A methionine, flanked by an aspartate and a glutamate, sits in a loop of our target, a TIGR03067 domain-containing protein from Fodinibius. Aromatic side chains of the starting antibody Fv gather around it. The structures and binding effects here are computed, not measured, and may be mistaken.

Target: MKYLILLLVCVAVSCQSNDQRLEEGRWIGSLSPMSHPDMENPVAYAVSYNENDELEIILIGPSGDPIQTRKPELKADTLTFSFKEPEEQVFLNCKLVREQSAFSGKCTDMEGKWAQFTMNPPQ

Starting design: VH: EVKLVESGGGLVKLGGSLKLSCAASGFTFSDYRMSWVRQTPEKRLELVAAIGRGGSYTYYPDTVKGLFTISRDNAKNTLYLQMSRLKSEDTALYYCTREYSEGFFFSIIDYWGQGTSVTVSS VL: DIVLTQSTSSLSASLGDRVTITCRASQDIFKQLSWYQQRPDGTVKLLIYYASYLHSGVPSRFSGSGSGTDYSLTITNLEQEDIATYFCQQKNWNRPFTFGGGTKLEIK

Predicted starting complex, target first:
């Protein structure tokens, strides 16, 4: 009984560690504008945690052009962040939902235009 | 009918200045990104400036950065290109172009003006 | 910057022919490639975008294909009005768009 209880506690503690934490590294996905859902424009996500253990996400285009996201946050299975698209000068709010190990969802501007984003974990 | 009409081209001396204008009609000008594309005497096309819908985003290639200034007046439906310290390699046909964006890092040039000729003489 | 190479600068063909114009990118451009027609009078119009999408009002004898670094424009049943110079163009992410060197099509 004593050893069985210790085994269950160890397994439970190990399984619960890092549930609210994204794997650090390069996540890969695509974006599809609402008007052209069959287009797949590549995007990468540099995921890291700073000195204060705060989530940081940088969007990276195919040629390596970085965009710093604002207020990235993971709550349960929902990842939210925002960013400013530099050429359109519009602010986008993103809500991605976990589907197994990957995330997908919409980034929407203030005029209601949106694109579908996917975010797949590092290999 | 979408129309883009360039003006202000001409003969200018080396080191001189010119201001090009593009009068836009047939569409809501403020909804579109705009750019200037030039065609060299060798028939090469190159972007020389781009401007966002509100005018706060601008882009210049290194060859003209600090020398050319793109601007727009959305109330007058007019695009501008101020060119300064002109060099012989700036001799070209300058096109006003409209960019259509389907959002999120995708855009195409969907309309071109007829162009205005700039000749820089030594 | 992404360099686009149109290896053929000039092409002669007969009315009714099928012609293919190629464009190679210096890196993967993920089908973000457009084709433009510049007529002898200097008029420029969009033909194809996203490698294969026919722009509204463009005749169906025009088609585009390709992926990665290799792209092509095909014109079938060549007509007199198809005398033009054809340019490929790319824009990828927030980088400026760049053009190929052009392919001048003449009818013999």
């Amino acid at each position: 009984m004593k050893y069985l209880i210790l085994l269950l506690v160890c397994v439970a503690v190990s399984c619960q560690s890092n549930d609210q934490r994204l794997e650090e590294g390069r996540w890969i996905g695509s974006l599809s504008p609402m008007s052209h859902p069959d287009m797949e424009n590549p995007v990468a996500y540099a995921v890291s945690y700073n000195e204060n253990d705060e989530l940081e996400i940088i969007l990276i285009g195919p040629s390596g052009d970085p965009i710093q996201t604002r207020k990235p946050e993971l709550k349960a299975d929902t990842l939210t962040f925002s960013f400013k698209e530099p050429e359109e000068q519009v602010f986008l709010n993103c809500k991605l939902v976990r589907e197994q190990s990957a995330f997908s969802g919409k980034c929407t501007d203030m005029e209601g235009k949106w694109a579908q984003f996917t975010m797949n974990p590092p290999q | 009918e979408v129309k883009l009409v360039e003006s202000g081209g001409g003969l200018v001396k080396l080191g001189g200045s010119l201001k090009l204008s593009c009068a836009a009609s047939g569409f809501t000008f403020s909804d579109y990104r705009m750019s200037w594309v030039r065609q060299t005497p060798e028939k090469r096309l190159e972007l020389v400036a781009a401007i966002g819908r509100g005018g706060s985003y601008t882009y210049y290639p290194d060859t003209v950065k600090g020398l050319f200034t793109i601007s727009r007046d959305n109330a007058k439906n007019t695009l501008y290109l101020q060119m300064s310290r002109l060099k012989s390699e700036d001799t070209a046909l300058y096109y006003c172009t409209r960019e259509y964006s389907e959002g999120f890092f995708f855009s195409i040039i969907d309309y071109w003006g007829q162009g205005t000729s700039v000749t820089v003489s030594s | 910057d992404i360099v686009l190479t149109q290896s053929t600068s000039s092409l002669s063909a007969s009315l009714g022919d099928r012609v293919t114009i190629t464009c190679r990118a210096s890196q993967d451009i993920f089908k973000q490639l457009s084709w433009y027609q510049q007529r002898p009078d200097g008029t420029v119009k969009l033909l194809i975008y996203y490698a294969s999408y026919l722009h509204s009002g463009v005749p169906s004898r025009f088609s585009g294909s390709g992926s990665g670094t290799d792209y092509s424009l095909t014109i079938t049943n060549l007509e007199q009005e198809d005398i033009a110079t054809y340019f490929c163009q790319q824009k990828n992410w927030n980088r400026p768009f760049t053009f190929g060197g052009g392919t001048k099509l003449e009818i013999k």

Numbering runs sequentially along each chain. Each round mutates the incumbent, the best design so far.

I need a binder at least as good as the incumbent. Does heavy-chain F104S/S107N clear that bar? No, it is predicted to fall short. F104, in CDR-H3, lies against target L92, K113, W114 and A115. Serine hydrogen-bonds to target E85 but leaves that patch, probably a poor trade. Position 107 makes no steady contact either way.

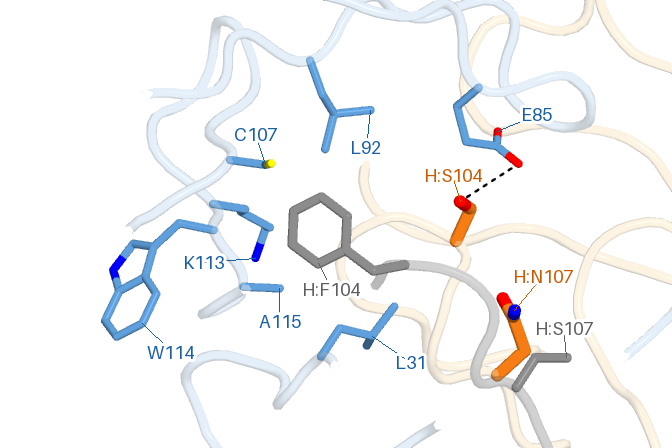
Heavy-chain F104S/S107N near target E85, L92 and W114, with old side chains gray, new ones orange and target residues blue. Throughout, dashed lines are the polar contacts of just the one model drawn; only those that persist from model to model count as bonds in the text.

What does heavy-chain G52K/R53H do to affinity? It reduces it, by prediction. The new lysine rests on target E88, but histidine gives up the arginine's salt bridge to that glutamate and finds no steady partner.

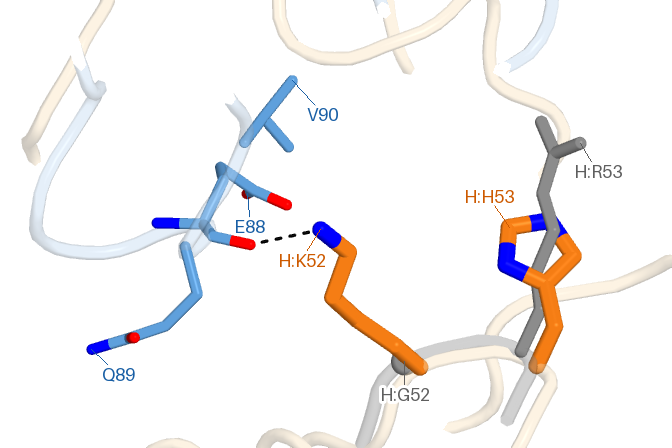
Heavy-chain G52K/R53H near target E88, Q89 and V90.

Weaker or stronger: the binder with heavy-chain F104H and light-chain Y50A? Weaker, as modelled. Histidine hydrogen-bonds to target E88 and touches V90 and L92, leaving K113 and W114. Light-chain Y50 covers the loop methionine, target M39, and hydrogen-bonds to the E40 backbone; alanine is too short for either job.

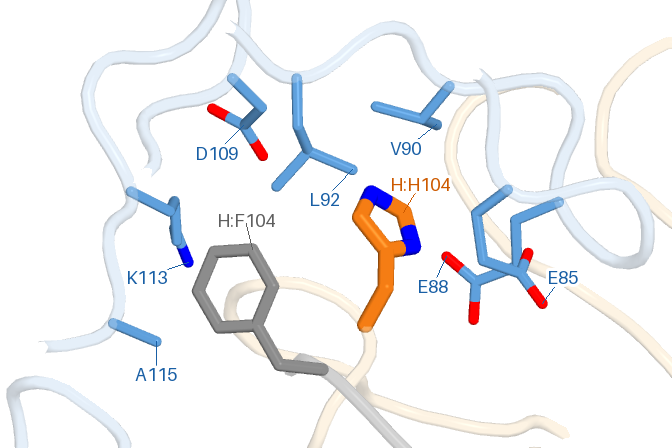
Heavy-chain F104H beside target E88, V90 and L92.

Can heavy-chain E102H with light-chain W93I out-bind the incumbent? No, it is predicted to fall far short. Histidine trades a hydrogen bond to target S35 for contact with K113. The CDR-L3 tryptophan spreads across target V43, I60, G61 and P62 and hydrogen-bonds to the D65 backbone, whereas isoleucine only grazes P62 and S63. Losing that broad ring plausibly hurts.

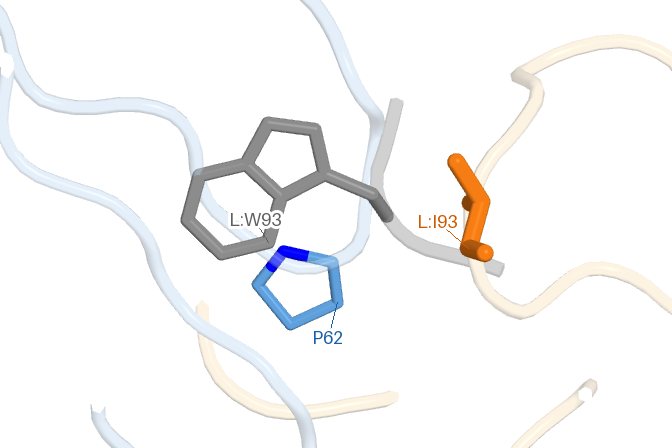
Light-chain W93I beside target P62.

Could heavy-chain G52D with light-chain Y49F give a tighter hold? No, the computed hold is looser. Aspartate puts a negative charge near target E87 and E88, which may repel it. The pose shifts, and framework position 49 loses touch with target M39.

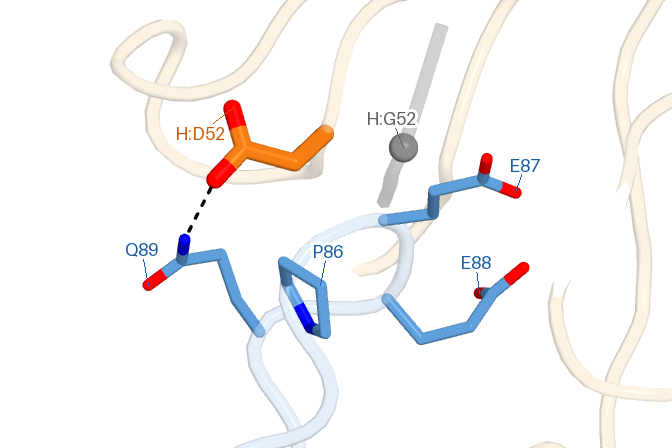
Heavy-chain G52D near target E87 and E88.

Would heavy-chain Y57H with light-chain Y49F make the binder better? Probably not; the prediction looks worse. Y57, in CDR-H2, lies along target P86, E87 and Q89, and the smaller histidine keeps only Q89. F49 still touches target M39 this time, so the missing hydroxyl need not break that contact.

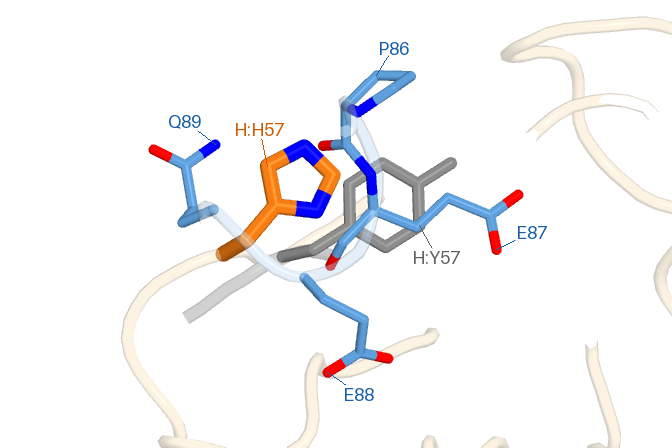
Heavy-chain Y57H beside target P86, E87 and Q89.

Does heavy-chain R53E with light-chain Y53W at least match the incumbent? No, it is expected to bind less well. Reversing the charge removes the salt bridge to target E88 and places an acid near E111. Tryptophan keeps the tyrosine's contacts with target H36 and M39, but touches D38 without the hydrogen bond. The pose also shifts.

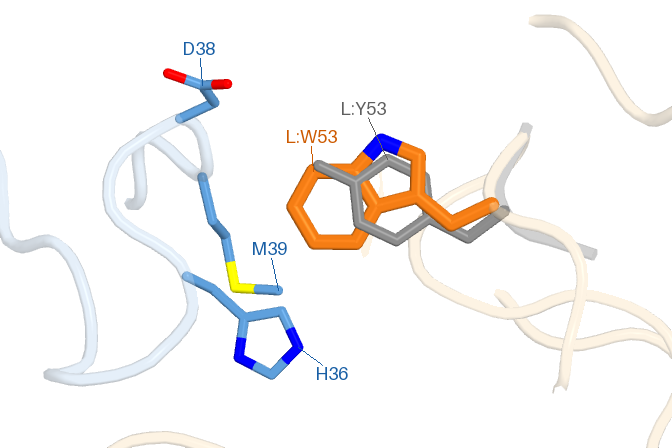
Light-chain Y53W beside target H36, D38 and M39.

How does light-chain Y50I/W93V affect affinity? The prediction drops sharply. No reliable pose emerges, so the new contacts are unknown. Both mutations replace a hydrogen-bonding aromatic with a smaller branched side chain, probably weakening the grip around target M39 and P62 at once.

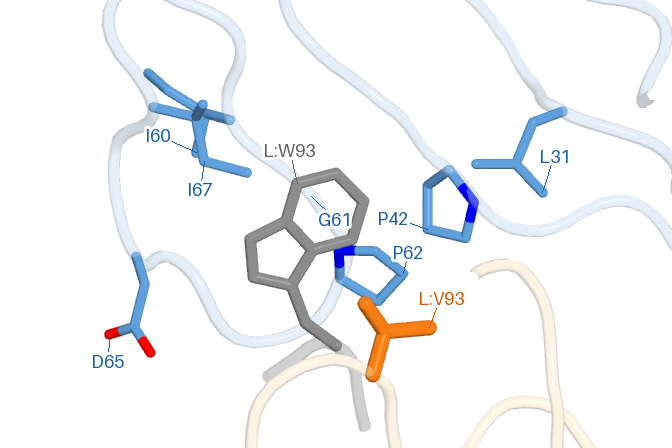
Light-chain W93V with target I60, G61 and P62.

Is the binder weaker or stronger with heavy-chain G103F and light-chain N94G? Stronger, by prediction. G103 has no steady contact, but phenylalanine reaches target L92, D109, K113, W114 and A115, a patch whose nonpolar surfaces suit a ring. Heavy-chain F104 moves over to target F83 and E85, while G94 largely lets go of D65. The extra packing likely helps, though neither mutation is tested alone. This becomes the incumbent.

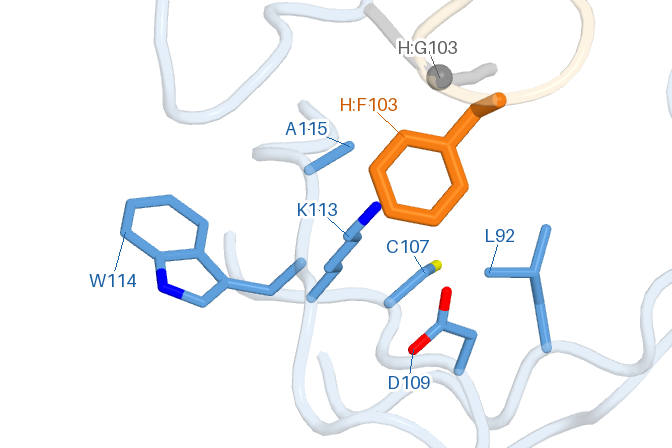
Heavy-chain G103F among target L92, D109, K113, W114 and A115.

Can light-chain Y50S/K91R beat that design? No, its predicted binding is far weaker. Arginine preserves the lysine's salt bridge to target E87, but serine hardly reaches M39 and loses the E40 backbone bond. Light-chain Y49 also leaves the methionine. Suspicion falls mainly on the missing tyrosine.

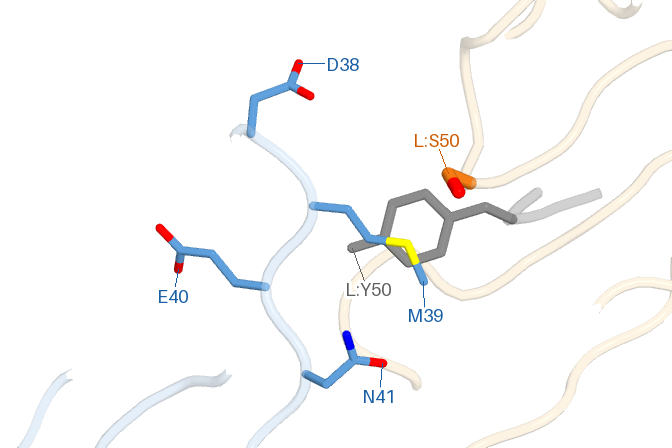
Light-chain Y50S near target M39 and E40.

Could heavy-chain F104S with light-chain N92L tighten the hold? Yes, the modelled hold is tighter, and both mutations carry forward. Serine swaps packing against target L31, F83 and E85 for hydrogen bonds to E85 through its side chain and backbone. Leucine keeps the asparagine's contact with target P62, offering the proline a greasier partner.

Serine at 104 was part of a losing pair in the first round. Heavy-chain F103 now covers the W114 patch, which may free its neighbor for polar work, although the accompanying mutation differs too.

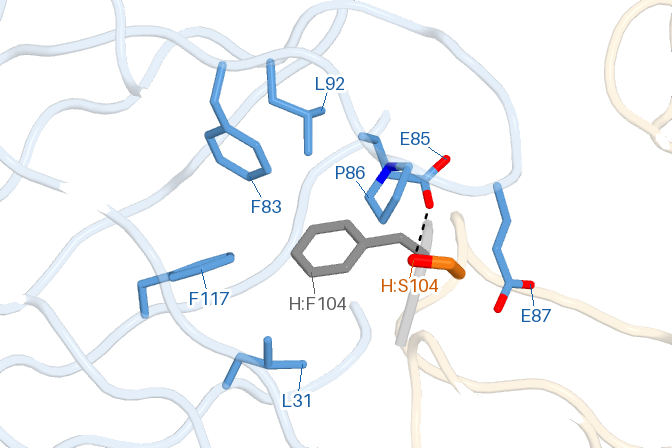
Heavy-chain F104S near target F83, E85 and E87.

Would heavy-chain Y57R with light-chain Y50W be an improvement? Probably not; the computed result is much worse. Arginine leaves target E87 to touch E88 and Q89 and hydrogen-bond to the P86 backbone. Tryptophan covers target H36 and M39 but lacks the tyrosine's bond to E40, hinting that a ring alone is not enough there.

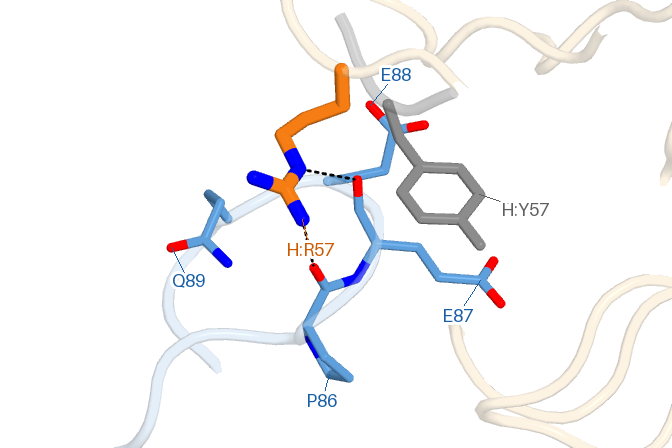
Heavy-chain Y57R beside target P86, E88 and Q89.

Is heavy-chain R53L/F105Y at least as good as the incumbent? No, it is predicted to fall short. Leucine loses target E88. F105 nestles among target L31, F83, E85, L92, A115 and F117, with a backbone hydrogen bond to N41. Tyrosine touches only L31, P33 and A115, perhaps because its hydroxyl fits poorly in this mostly hydrophobic pocket.

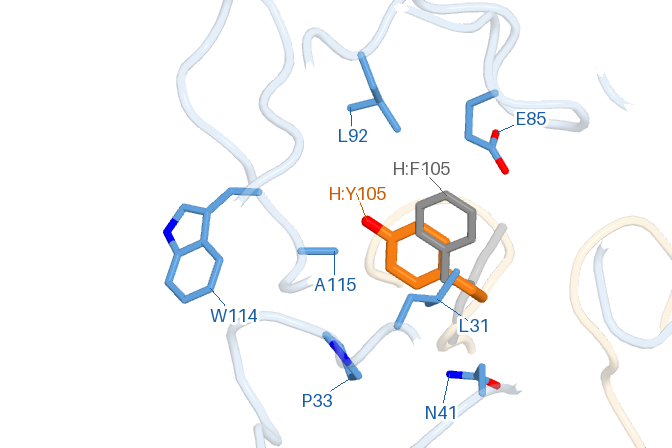
Heavy-chain F105Y near target L31, P33 and A115.

What does heavy-chain R53S with light-chain Y53K do to affinity? It leaves the predicted affinity about the same, and the incumbent stays. Serine replaces the salt bridge to target E88 with hydrogen bonds. Lysine gives up target M39, keeps H36, and turns the D38 hydrogen bond into a salt bridge. Both acids keep a polar partner, which may explain the tie.

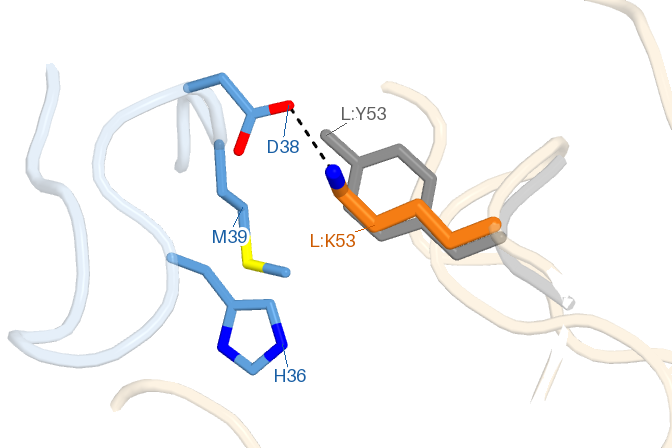
Light-chain Y53K beside target H36, D38 and M39.

Weaker or stronger with heavy-chain R53L/Y57L? Weaker, in the prediction. L53 again has no steady contact, and L57 moves from target E87 to E88 and Q89. Neither leucine can offer this acidic loop a side-chain hydrogen bond.

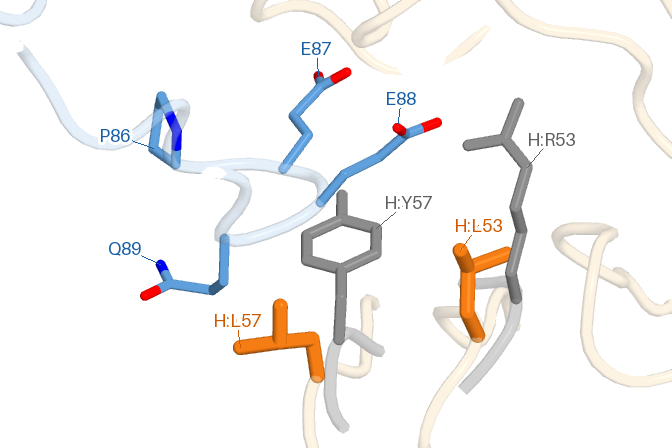
Heavy-chain R53L/Y57L near target E87, E88 and Q89.

Can light-chain Q32N/R95L out-bind the incumbent? Yes, it is predicted to, and both mutations stay. The shorter asparagine keeps the hydrogen bond to target N41. Leucine rests on target P62 and S63 as arginine did, shedding a charge that had no salt bridge to the target. Light-chain L92 gains target P42, but such small contact changes don't clearly explain the gain.

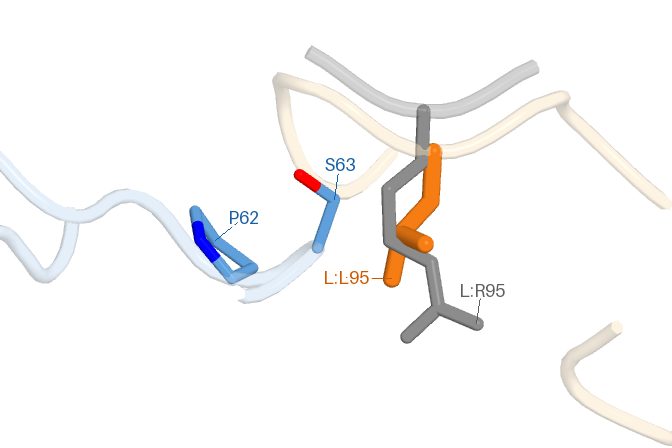
Light-chain R95L beside target P62 and S63.

The best design therefore combines heavy-chain G103F/F104S with light-chain Q32N/N92L/N94G/R95L. It has a confidently modelled interface and is predicted to bind far better than the start.

Final design: VH: EVKLVESGGGLVKLGGSLKLSCAASGFTFSDYRMSWVRQTPEKRLELVAAIGRGGSYTYYPDTVKGLFTISRDNAKNTLYLQMSRLKSEDTALYYCTREYSEFSFFSIIDYWGQGTSVTVSS VL: DIVLTQSTSSLSASLGDRVTITCRASQDIFKNLSWYQQRPDGTVKLLIYYASYLHSGVPSRFSGSGSGTDYSLTITNLEQEDIATYFCQQKLWGLPFTFGGGTKLEIK

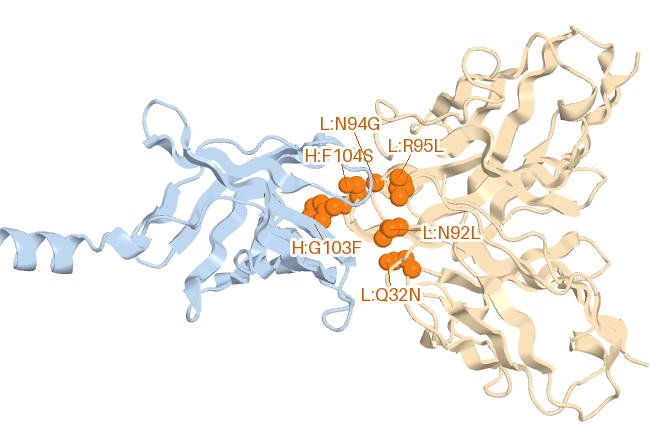
The final complex, with the target pale blue, the binder pale orange and mutated side chains as orange spheres.

So what does this target want? Since mutations come in pairs, single-position preferences are inferences. In the heavy chain, the predictions favor phenylalanine at 103 against target L92 and W114, and at 105 among L31, F83 and F117. With F103 present, a small hydrogen-bonding residue at 104 suits target E85. Position 53 should engage target E88, as arginine or serine does, and position 57 does best as tyrosine.

In the light chain, they favor Y50 over target M39 and the E40 backbone, W93 across V43 and P62, leucines at 92 and 95 against that proline, and an amide at 32 for N41. Keep positive partners for target E87, here heavy-chain R33. Avoid shrinking light-chain W93, replacing light-chain Y50, adding a hydroxyl to heavy-chain F105, or facing the E87–E88 loop with acids or leucines.